# Side-chain swaps in a minibinder against a SnoaL-like protein

The target, a SnoaL-like domain-containing protein from Gammaproteobacteria: MEQESLVEIAIEYFKKVDAGDPSYLHLFSENVDFFFPKFGQAKGKDALVEFGNRIGSSLTSIWHDIDGFKITTAGNTVIIEGQEGGVMSDGTSWPDNNISMGRFCSVFEFTGSLISRMYVYVDPDFPSRDAARIAVLSGTN

The starting minibinder, 68 residues long: MKRKRLSAAELKREKKRVTKEAEKMSEEELVAFLKELDKNRQDEDARELYTAAARVYMKKGRERRARR

Computed backbone of the complex, before any changes:
């Protein structure tokens, strides 16, 4: 029962983010431990606001396929694997379903009903502009 | 080309103005205000104003929880 409640809070985070609803900030503890690839690890709600500003400046829209989430729970931890996509501010959309797949994994830890840790594991190169690096490796020896 | 950055002094004044206005708002009004500011996310000055208002919003949440 408590784990179902935590899952609902984690899902609510994605709904609010996709809607541009700042009330997602109230889902977090004051000193939340946050990680996002290439942005790094930081603590506190101010870090979430900074992250949202920086990532949002490059996006026109983002969506998460909530109905398709694969959800794993263990104690106060909720792990969500899923699909995301969107449109970059330059008009480029992802996924392209070739190299850019839009797969992500988010690990939420809770203290009571508040998210006290959120680590995101995603390729931050959303439109997959790293294709030359990948091709170079496969073409050497 | 639409970019004209506020001077440091202008930005400081605007952040103070936004903070003062946000302090007068309810949390519900602040949600609407933040959504409006968020429409100009590509503008660095707008992001600074968003941050100022968001700090007020987070403070109001803390104060609400502390009143219990």
């Amino acid at each position: 029962m408590e784990q179902e409640s935590l899952v609902e809070i984690a899902i609510e985070y994605f709904k609010k983010v996709d809607a541009g609803d700042p009330s997602y900030l109230h889902l977090f503890s004051e000193n939340v431990d946050f990680f996002f690839p290439k942005f790094g690890q930081a603590k506190g709600k101010d870090a979430l606001v900074e992250f949202g500003n920086r990532i949002g400046s490059s996006l026109t829209s983002i969506w998460h396929d909530i109905d398709g989430f694969k959800i794993t729970t263990a104690g106060n931890t909720v792990i969500i694997e899923g699909q995301e996509g969107g449109v970059m501010s330059d008009g480029t959309s992802w996924p392209d379903n070739n190299i850019s797949m839009g797969r992500f994994c988010s690990v939420f830890e809770f203290t009571g009903s508040l998210i006290s840790r959120m680590y995101v594991y995603v390729d931050p190169d959303f439109p997959s502009r790293d294709a030359a690096r990948i091709a170079v490796l496969s073409g050497t020896n | 080309m639409k970019r004209k950055r506020l001077s440091a002094a202008e930005l400081k004044r605007e952040k103070k103005r936004v903070t003062k206005e946000a302090e007068k708002m309810s949390e519900e009004e602040l949600v609407a205000f933040l959504k409006e500011l968020d429409k100009n996310r590509q503008d660095e000055d707008a992001r600074e104003l968003y941050t100022a208002a968001a700090r007020v919003y987070m403070k109001k949440g803390r104060e609400r929880r502390a009143r219990r």

The site lay mostly on target helices. Target Pro22, Leu25 and Val49 offered nonpolar surface, His26 and Asn53 offered hydrogen bonds, and Glu30, Lys45 and Asp46 supplied charge.

The binder's second helix gathered Val31, Leu34 and Lys35 around target Pro22, while its third set Tyr50, Thr51, Ala54 and Met58 against target Val49. From the connecting loop, binder Arg41 reached target Gly52, Gly56 and Ser57.

All structures and binding effects were computed, not measured. Each variant was made from, and compared with, the template, meaning the best design up to that point.

## 1. R65H

When R65H was put into the binder, predicted affinity rose. Arg65, on the third helix, had formed a salt bridge with target Glu30 while lying near the similarly charged target Lys45. Histidine kept no lasting contact. Relief from repulsion may have outweighed the lost bridge in this setting. The variant became the template.

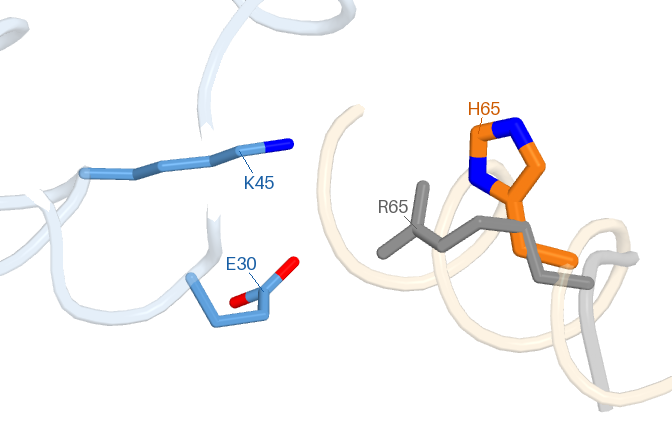
R65H beside target Glu30 and Lys45, with the old side chain in gray, the new one in orange and target residues in blue. Here and below, any dashes link polar atoms that lie close in one sampled model; the text follows the consensus of the predictions, so the two can differ.

## 2. E27D and R47T

For E27D with R47T, the prediction was much weaker binding. Binder Glu27 had hydrogen-bonded to target His26, and binder Arg47 had rested against target Asn53 and Ser57, with a backbone hydrogen bond to the former. The variant could not be placed reliably on the target. Both swaps shortened a contacting side chain, but their effects could not be separated.

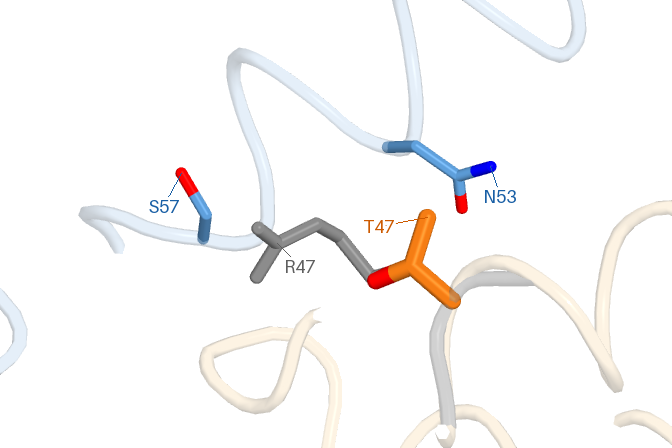
R47T near target Asn53 and Ser57, with the variant laid onto the template's pose.

## 3. R41L and Y50A

R41L with Y50A was computed to be highly unfavorable for binding. In the template, Arg41 lay against target Gly56 and Tyr50 against target Val49. No dependable arrangement of the complex emerged afterward. Removing the aromatic ring could have uncovered nonpolar surface, although this pair alone could not show which swap mattered.

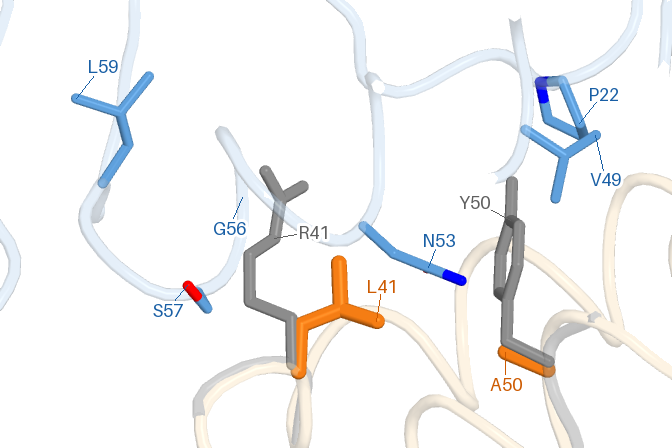
R41L and Y50A overlaid on the template's pose, among target residues including Pro22, Val49, Asn53 and Gly56.

## 4. T51E and K60R

Once T51E and K60R were introduced, the modelled binder held the target far more loosely. Glutamate preserved threonine's packing against target Val49 and its hydrogen bond to target Asn53, and binder position 60 made no persistent contact in either form. Elsewhere, binder Glu27 lost its bond to target His26. A charge beside nonpolar Val49 may have been costly, but that swap was not tested alone.

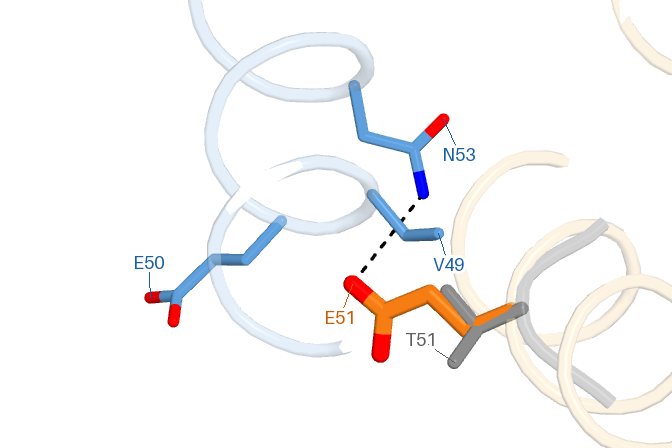
T51E with target Val49, Glu50 and Asn53.

## 5. L34Y

L34Y made what was expected to be a much poorer binder than the template. Leu34, on the second helix, had nestled against target Pro22, whereas the tyrosine variant had no well-defined binding geometry. A proline ring presents a small hydrocarbon face, and the space beside it probably suited leucine better than a bulky phenol.

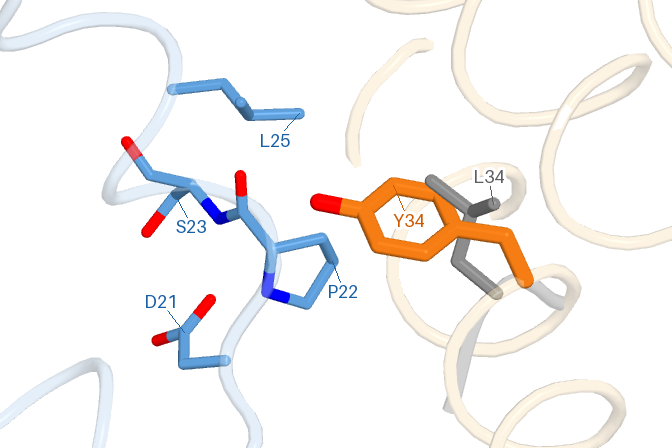
L34Y superimposed on the template's pose, with target Asp21, Pro22, Ser23 and Leu25.

## 6. Q42G

The next swap, Q42G, hurt predicted binding severely. From the binder's loop, Gln42 had touched and hydrogen-bonded to target Ser89, outside the main site. Glycine did neither. Besides removing that attachment, it may have made the loop more flexible and so more costly to order against the target.

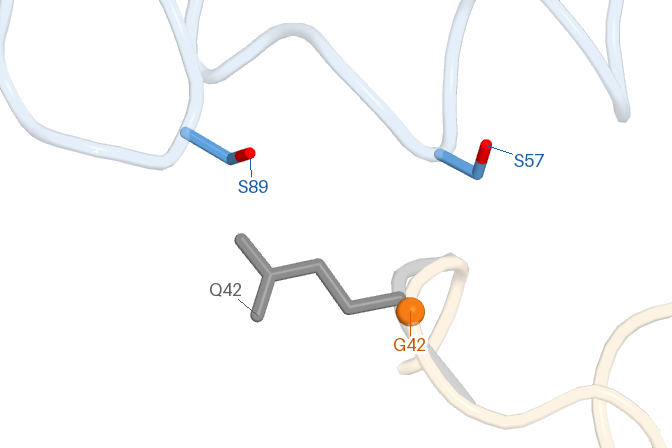
Q42G with target Ser57 and Ser89.

## 7. R41M

With R41M in the binder, computed affinity fell sharply. Arginine had leaned on target Gly56, while methionine only grazed target Asn53, Gly56 and Ser57. The loop may have been less well seated, but so modest a change in contacts did not explain the size of the loss.

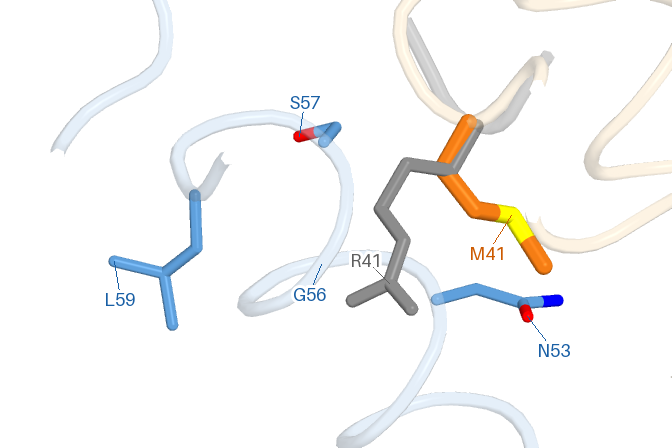
R41M with target Asn53, Gly56, Ser57 and Leu59.

## 8. M58I

For M58I, the prediction was greatly improved binding. Met58, on the third helix, had contacted target Leu25, Lys45 and Val49. Isoleucine retained Leu25 and Lys45, and binder Arg41 gained packing against target Asn53.

Isoleucine is shorter and has less freedom to lose on binding, so it may have fitted more economically against the leucine and the lysine's hydrocarbon stem. On that reading, fit mattered more than reach. This variant became the template, carrying R65H and M58I.

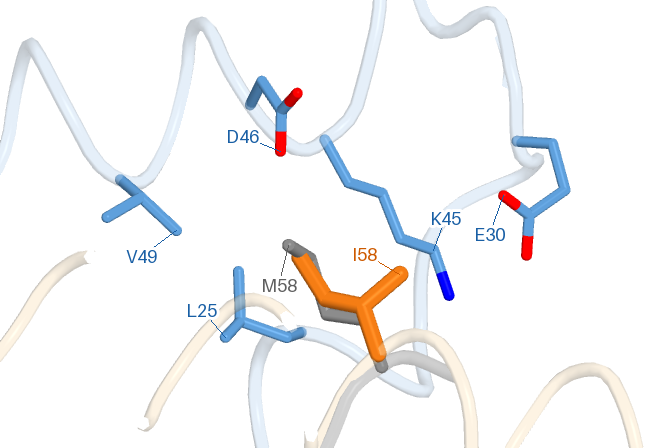
M58I with target Leu25, Glu30, Lys45, Asp46 and Val49.

## 9. R41L

R41L alone was about neutral for predicted binding. In the new template, Arg41 hydrogen-bonded to target Asn53 and the backbone of target Gly52, and lay against Asn53 and Gly56. Leucine kept only the Gly56 contact, while binder Tyr57 gained one with target Pro22. The hydrogen bonds may have added little net benefit, or the new packing may have compensated. The template kept arginine.

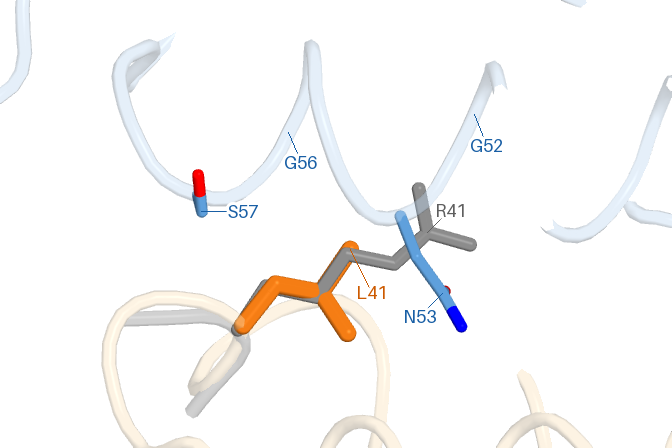
R41L with target Gly52, Asn53, Gly56 and Ser57.

## 10. R41K and I58D

Once it carried R41K and I58D, the binder was predicted to bind far more loosely. No trustworthy complex remained to compare with Arg41's hydrogen bonds or Ile58's packing against target Leu25 and Lys45. Lysine conserved the loop's charge, whereas aspartate put a carboxylate at a hydrophobic contact. The latter was chemically the harsher swap, though either could have contributed.

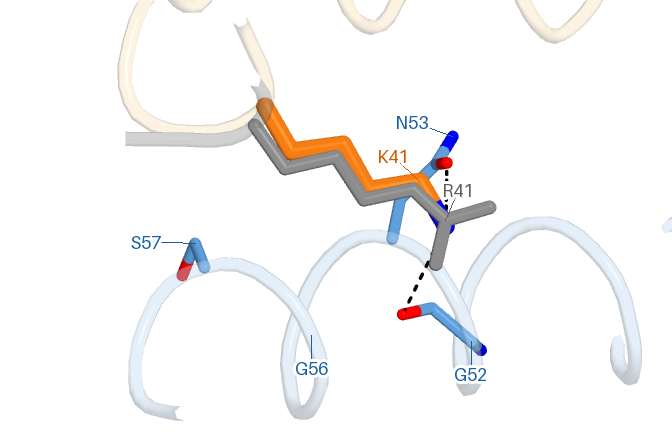
R41K with target Gly52, Asn53, Gly56 and Ser57.

## 11. V31W and R64N

V31W with R64N gave a much poorer binder in the calculations. Binder Val31 had sat against target Pro22, and binder Arg64 had merely brushed target His26. The variant's position on the target was uncertain. Tryptophan might have crowded the proline, and asparagine might have destabilized the helix; the pairing left both possibilities open.

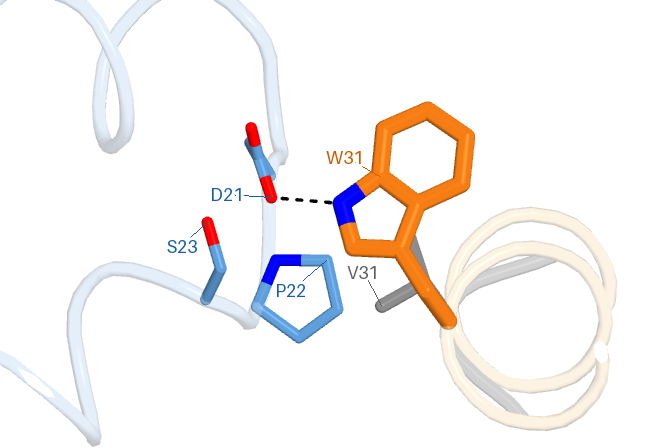
V31W with target Asp21, Pro22 and Ser23.

## 12. R47G

Then came R47G, which hurt modelled binding. Glycine preserved the backbone hydrogen bond to target Asn53 but gave up arginine's packing against target Asn53 and Ser57. New contacts, from binder Gln42 to target Ser57 and binder Tyr57 to target Pro22, did not make up the difference. Lost packing and glycine's low helix propensity were both plausible causes.

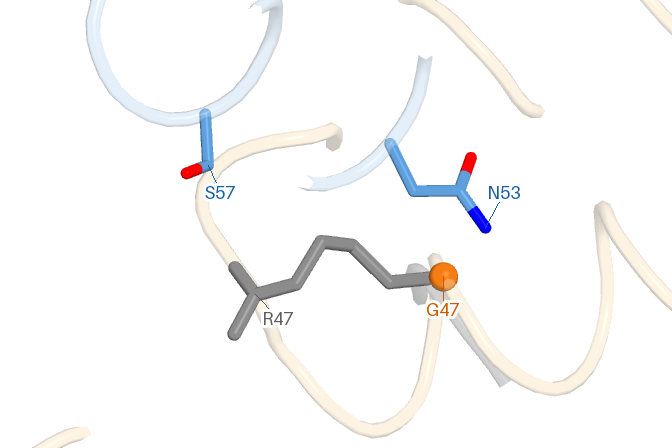
R47G with target Asn53 and Ser57.

## 13. E27N and L34I

When E27N and L34I entered the binder, predicted affinity dropped steeply. Glu27 had bonded to target His26 and Leu34 had met target Pro22, but the variant found no convincing placement. Asparagine shortens the reach of a polar group, and isoleucine moves a branch toward the backbone. Either might have disturbed the second helix's fit.

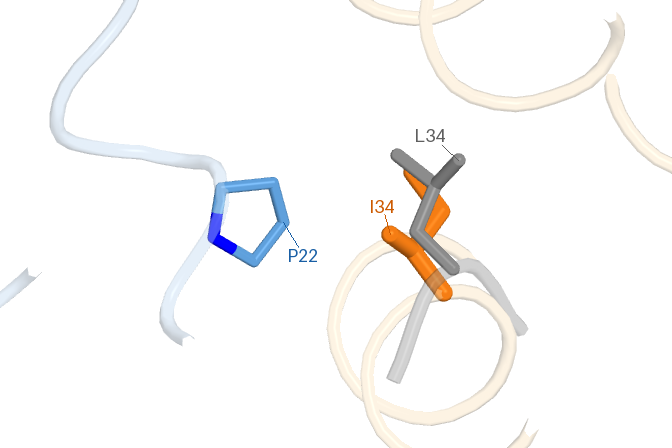
L34I with target Pro22.

## 14. R41F

For R41F, the computed result was weaker binding. Phenylalanine still lay against target Asn53 and Gly56 but could not reproduce arginine's hydrogen bonds to Asn53 and the Gly52 backbone. Because leucine had shed the same bonds without evident cost, the rigid ring's shape was a likelier cause than their loss alone.

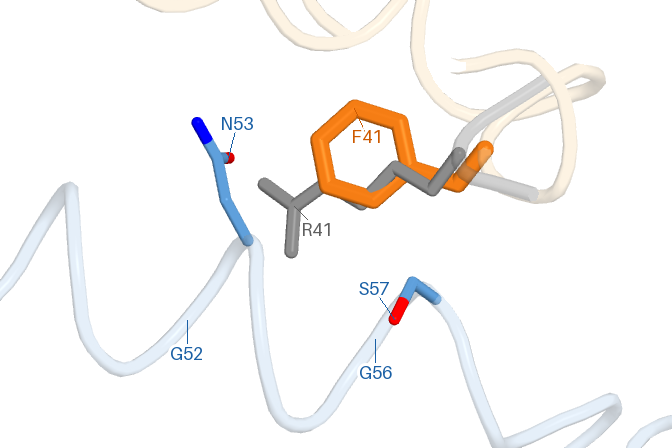
R41F with target Gly52, Asn53, Gly56 and Ser57.

## 15. D38Q and H65R

D38Q with H65R was favorable for predicted binding. Neither Asp38 nor His65 had engaged the target steadily. The longer, uncharged Gln38 formed a hydrogen bond to the backbone of target Gly20. The restored Arg65 again lay near target Lys45, without its former bridge to target Glu30. Binder Arg41 also gained packing against target Gly52, and binder Tyr57 against target Leu25.

The new hydrogen bond offered a reasonable explanation, but neither swap was isolated on this template. Both were carried forward, alongside M58I.

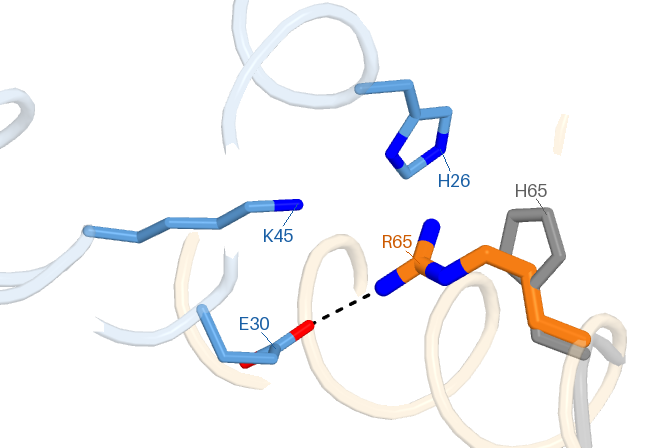
H65R with target His26, Glu30 and Lys45.

## 16. Y57W

Once Y57W was made, the binder was expected to hold the target much more loosely. Tyr57 had fitted against target Ser23, Leu25 and His26 and hydrogen-bonded to the histidine. With tryptophan, the complex could not be modelled with confidence. The larger indole, lacking tyrosine's hydroxyl, probably matched neither the space nor the bonding geometry.

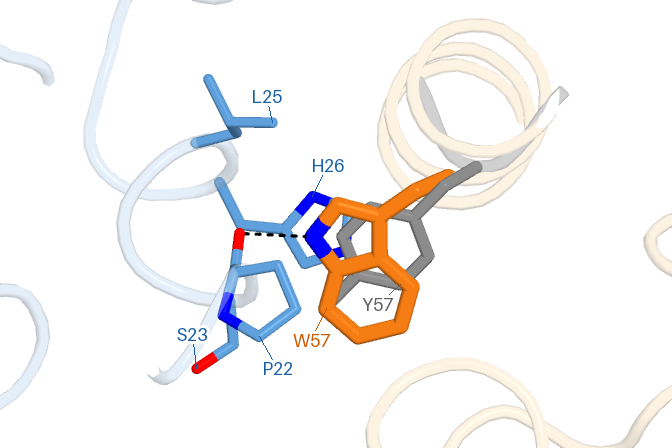
Y57W with target Pro22, Ser23, Leu25 and His26.

## 17. E27A and Y57N

E27A with Y57N yielded a far poorer predicted binder. Glu27 and Tyr57 had both hydrogen-bonded to target His26, and the tyrosine had also covered target Ser23 and Leu25. No reliable binding mode was found. Stripping away the histidine's partners together with the aromatic surface could explain this, though each swap's share was unknown.

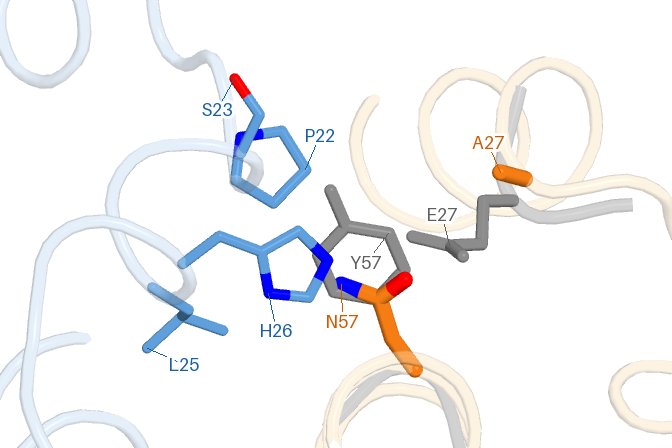
Y57N and E27A laid onto the template's pose, with target Pro22, Ser23, Leu25 and His26.

## 18. E27Q and R55I

The pair E27Q and R55I hurt computed binding. Glutamine maintained glutamate's hydrogen bond to target His26, as its similar length would allow. Isoleucine lost Arg55's salt bridge to target Asp46 and found no stable substitute. The missing bridge was the visible difference, but a cost from neutralizing binder position 27 could not be excluded.

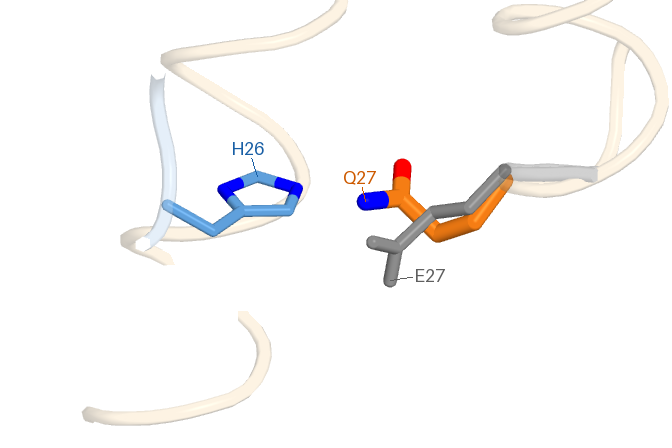
E27Q with target His26.

## 19. Y57D and I58E

With Y57D and I58E in place, predicted affinity fell a long way. Binder Asp57 still touched and hydrogen-bonded to target His26 but no longer covered target Ser23 or Leu25. Binder Glu58 stayed against target Lys45, left Leu25 and approached the negatively charged target Asp46. Binder Val31 gained contact with target Ser23, while binder Lys35 lost target Asp21. Uncovering the leucine and adding repulsion probably outweighed the surviving bond.

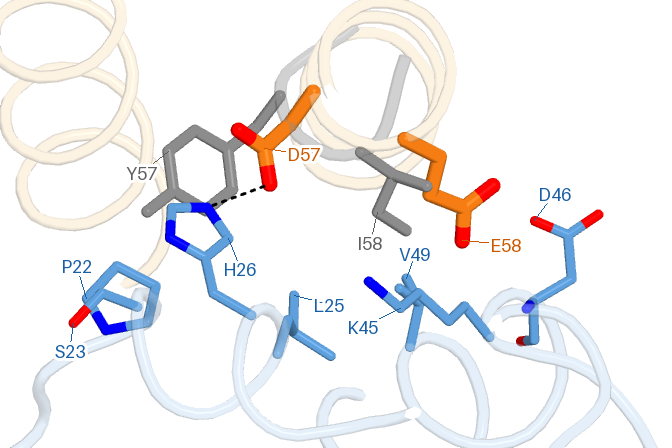
I58E and Y57D among target residues including Ser23, Leu25, His26, Lys45 and Asp46.

## The resulting design

The best design overall was variant 15: MKRKRLSAAELKREKKRVTKEAEKMSEEELVAFLKELQKNRQDEDARELYTAAARVYIKKGRERRARR

It differed from the start by D38Q and M58I, position 65 having returned to arginine. It was predicted to bind far better than the starting design, and its interface was modelled with confidence.

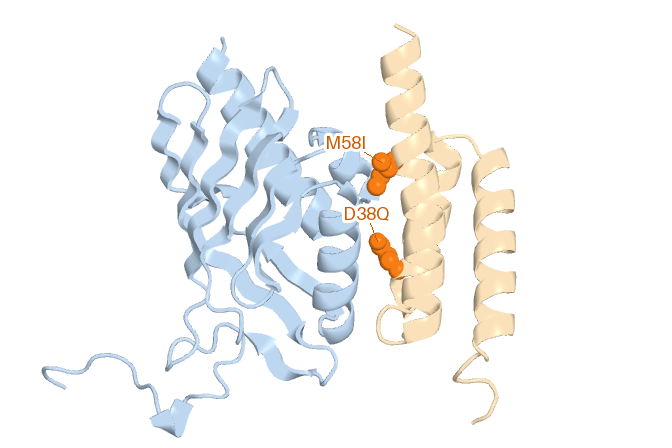
The whole final complex, with the target in pale blue, the binder in pale orange and the D38Q and M58I side chains as orange spheres.

## What the target asked of a binder

The predictions favored closely fitted nonpolar contacts. Isoleucine at binder position 58, against target Leu25 and Lys45, gave the largest gain from a single swap. Beside it, tyrosine at 57 combined aromatic packing with a hydrogen bond to target His26. The preferred design kept modest aliphatic side chains, Val31 and Leu34, with Lys35 around target Pro22, and Tyr50, Thr51 and Ala54 over target Val49.

Around these, the predictions favored polar side chains with enough reach: binder Glu27 to target His26, Gln38 to the target's Gly20 backbone, Arg47 along target Asn53 and Ser57, and Arg55 and Arg62 to target Asp46 and Glu30, respectively. Support for binder positions 27, 31, 38, 50, 51 and 55 came only from paired swaps, and 35, 54 and 62 were never varied. Binder position 41 accepted arginine or leucine, but fared worse with phenylalanine and, on an earlier template, much worse with methionine. Position 65 showed no settled preference.

The computed outcomes argued against larger rings at binder positions 34 and 57 and against glycine at 42 or 47. Less directly, they argued against bulk at 31, shortening 27 or 50, removing the salt bridge at 55, and placing acidic side chains at 51, 57 or 58, where the target presented nonpolar surface.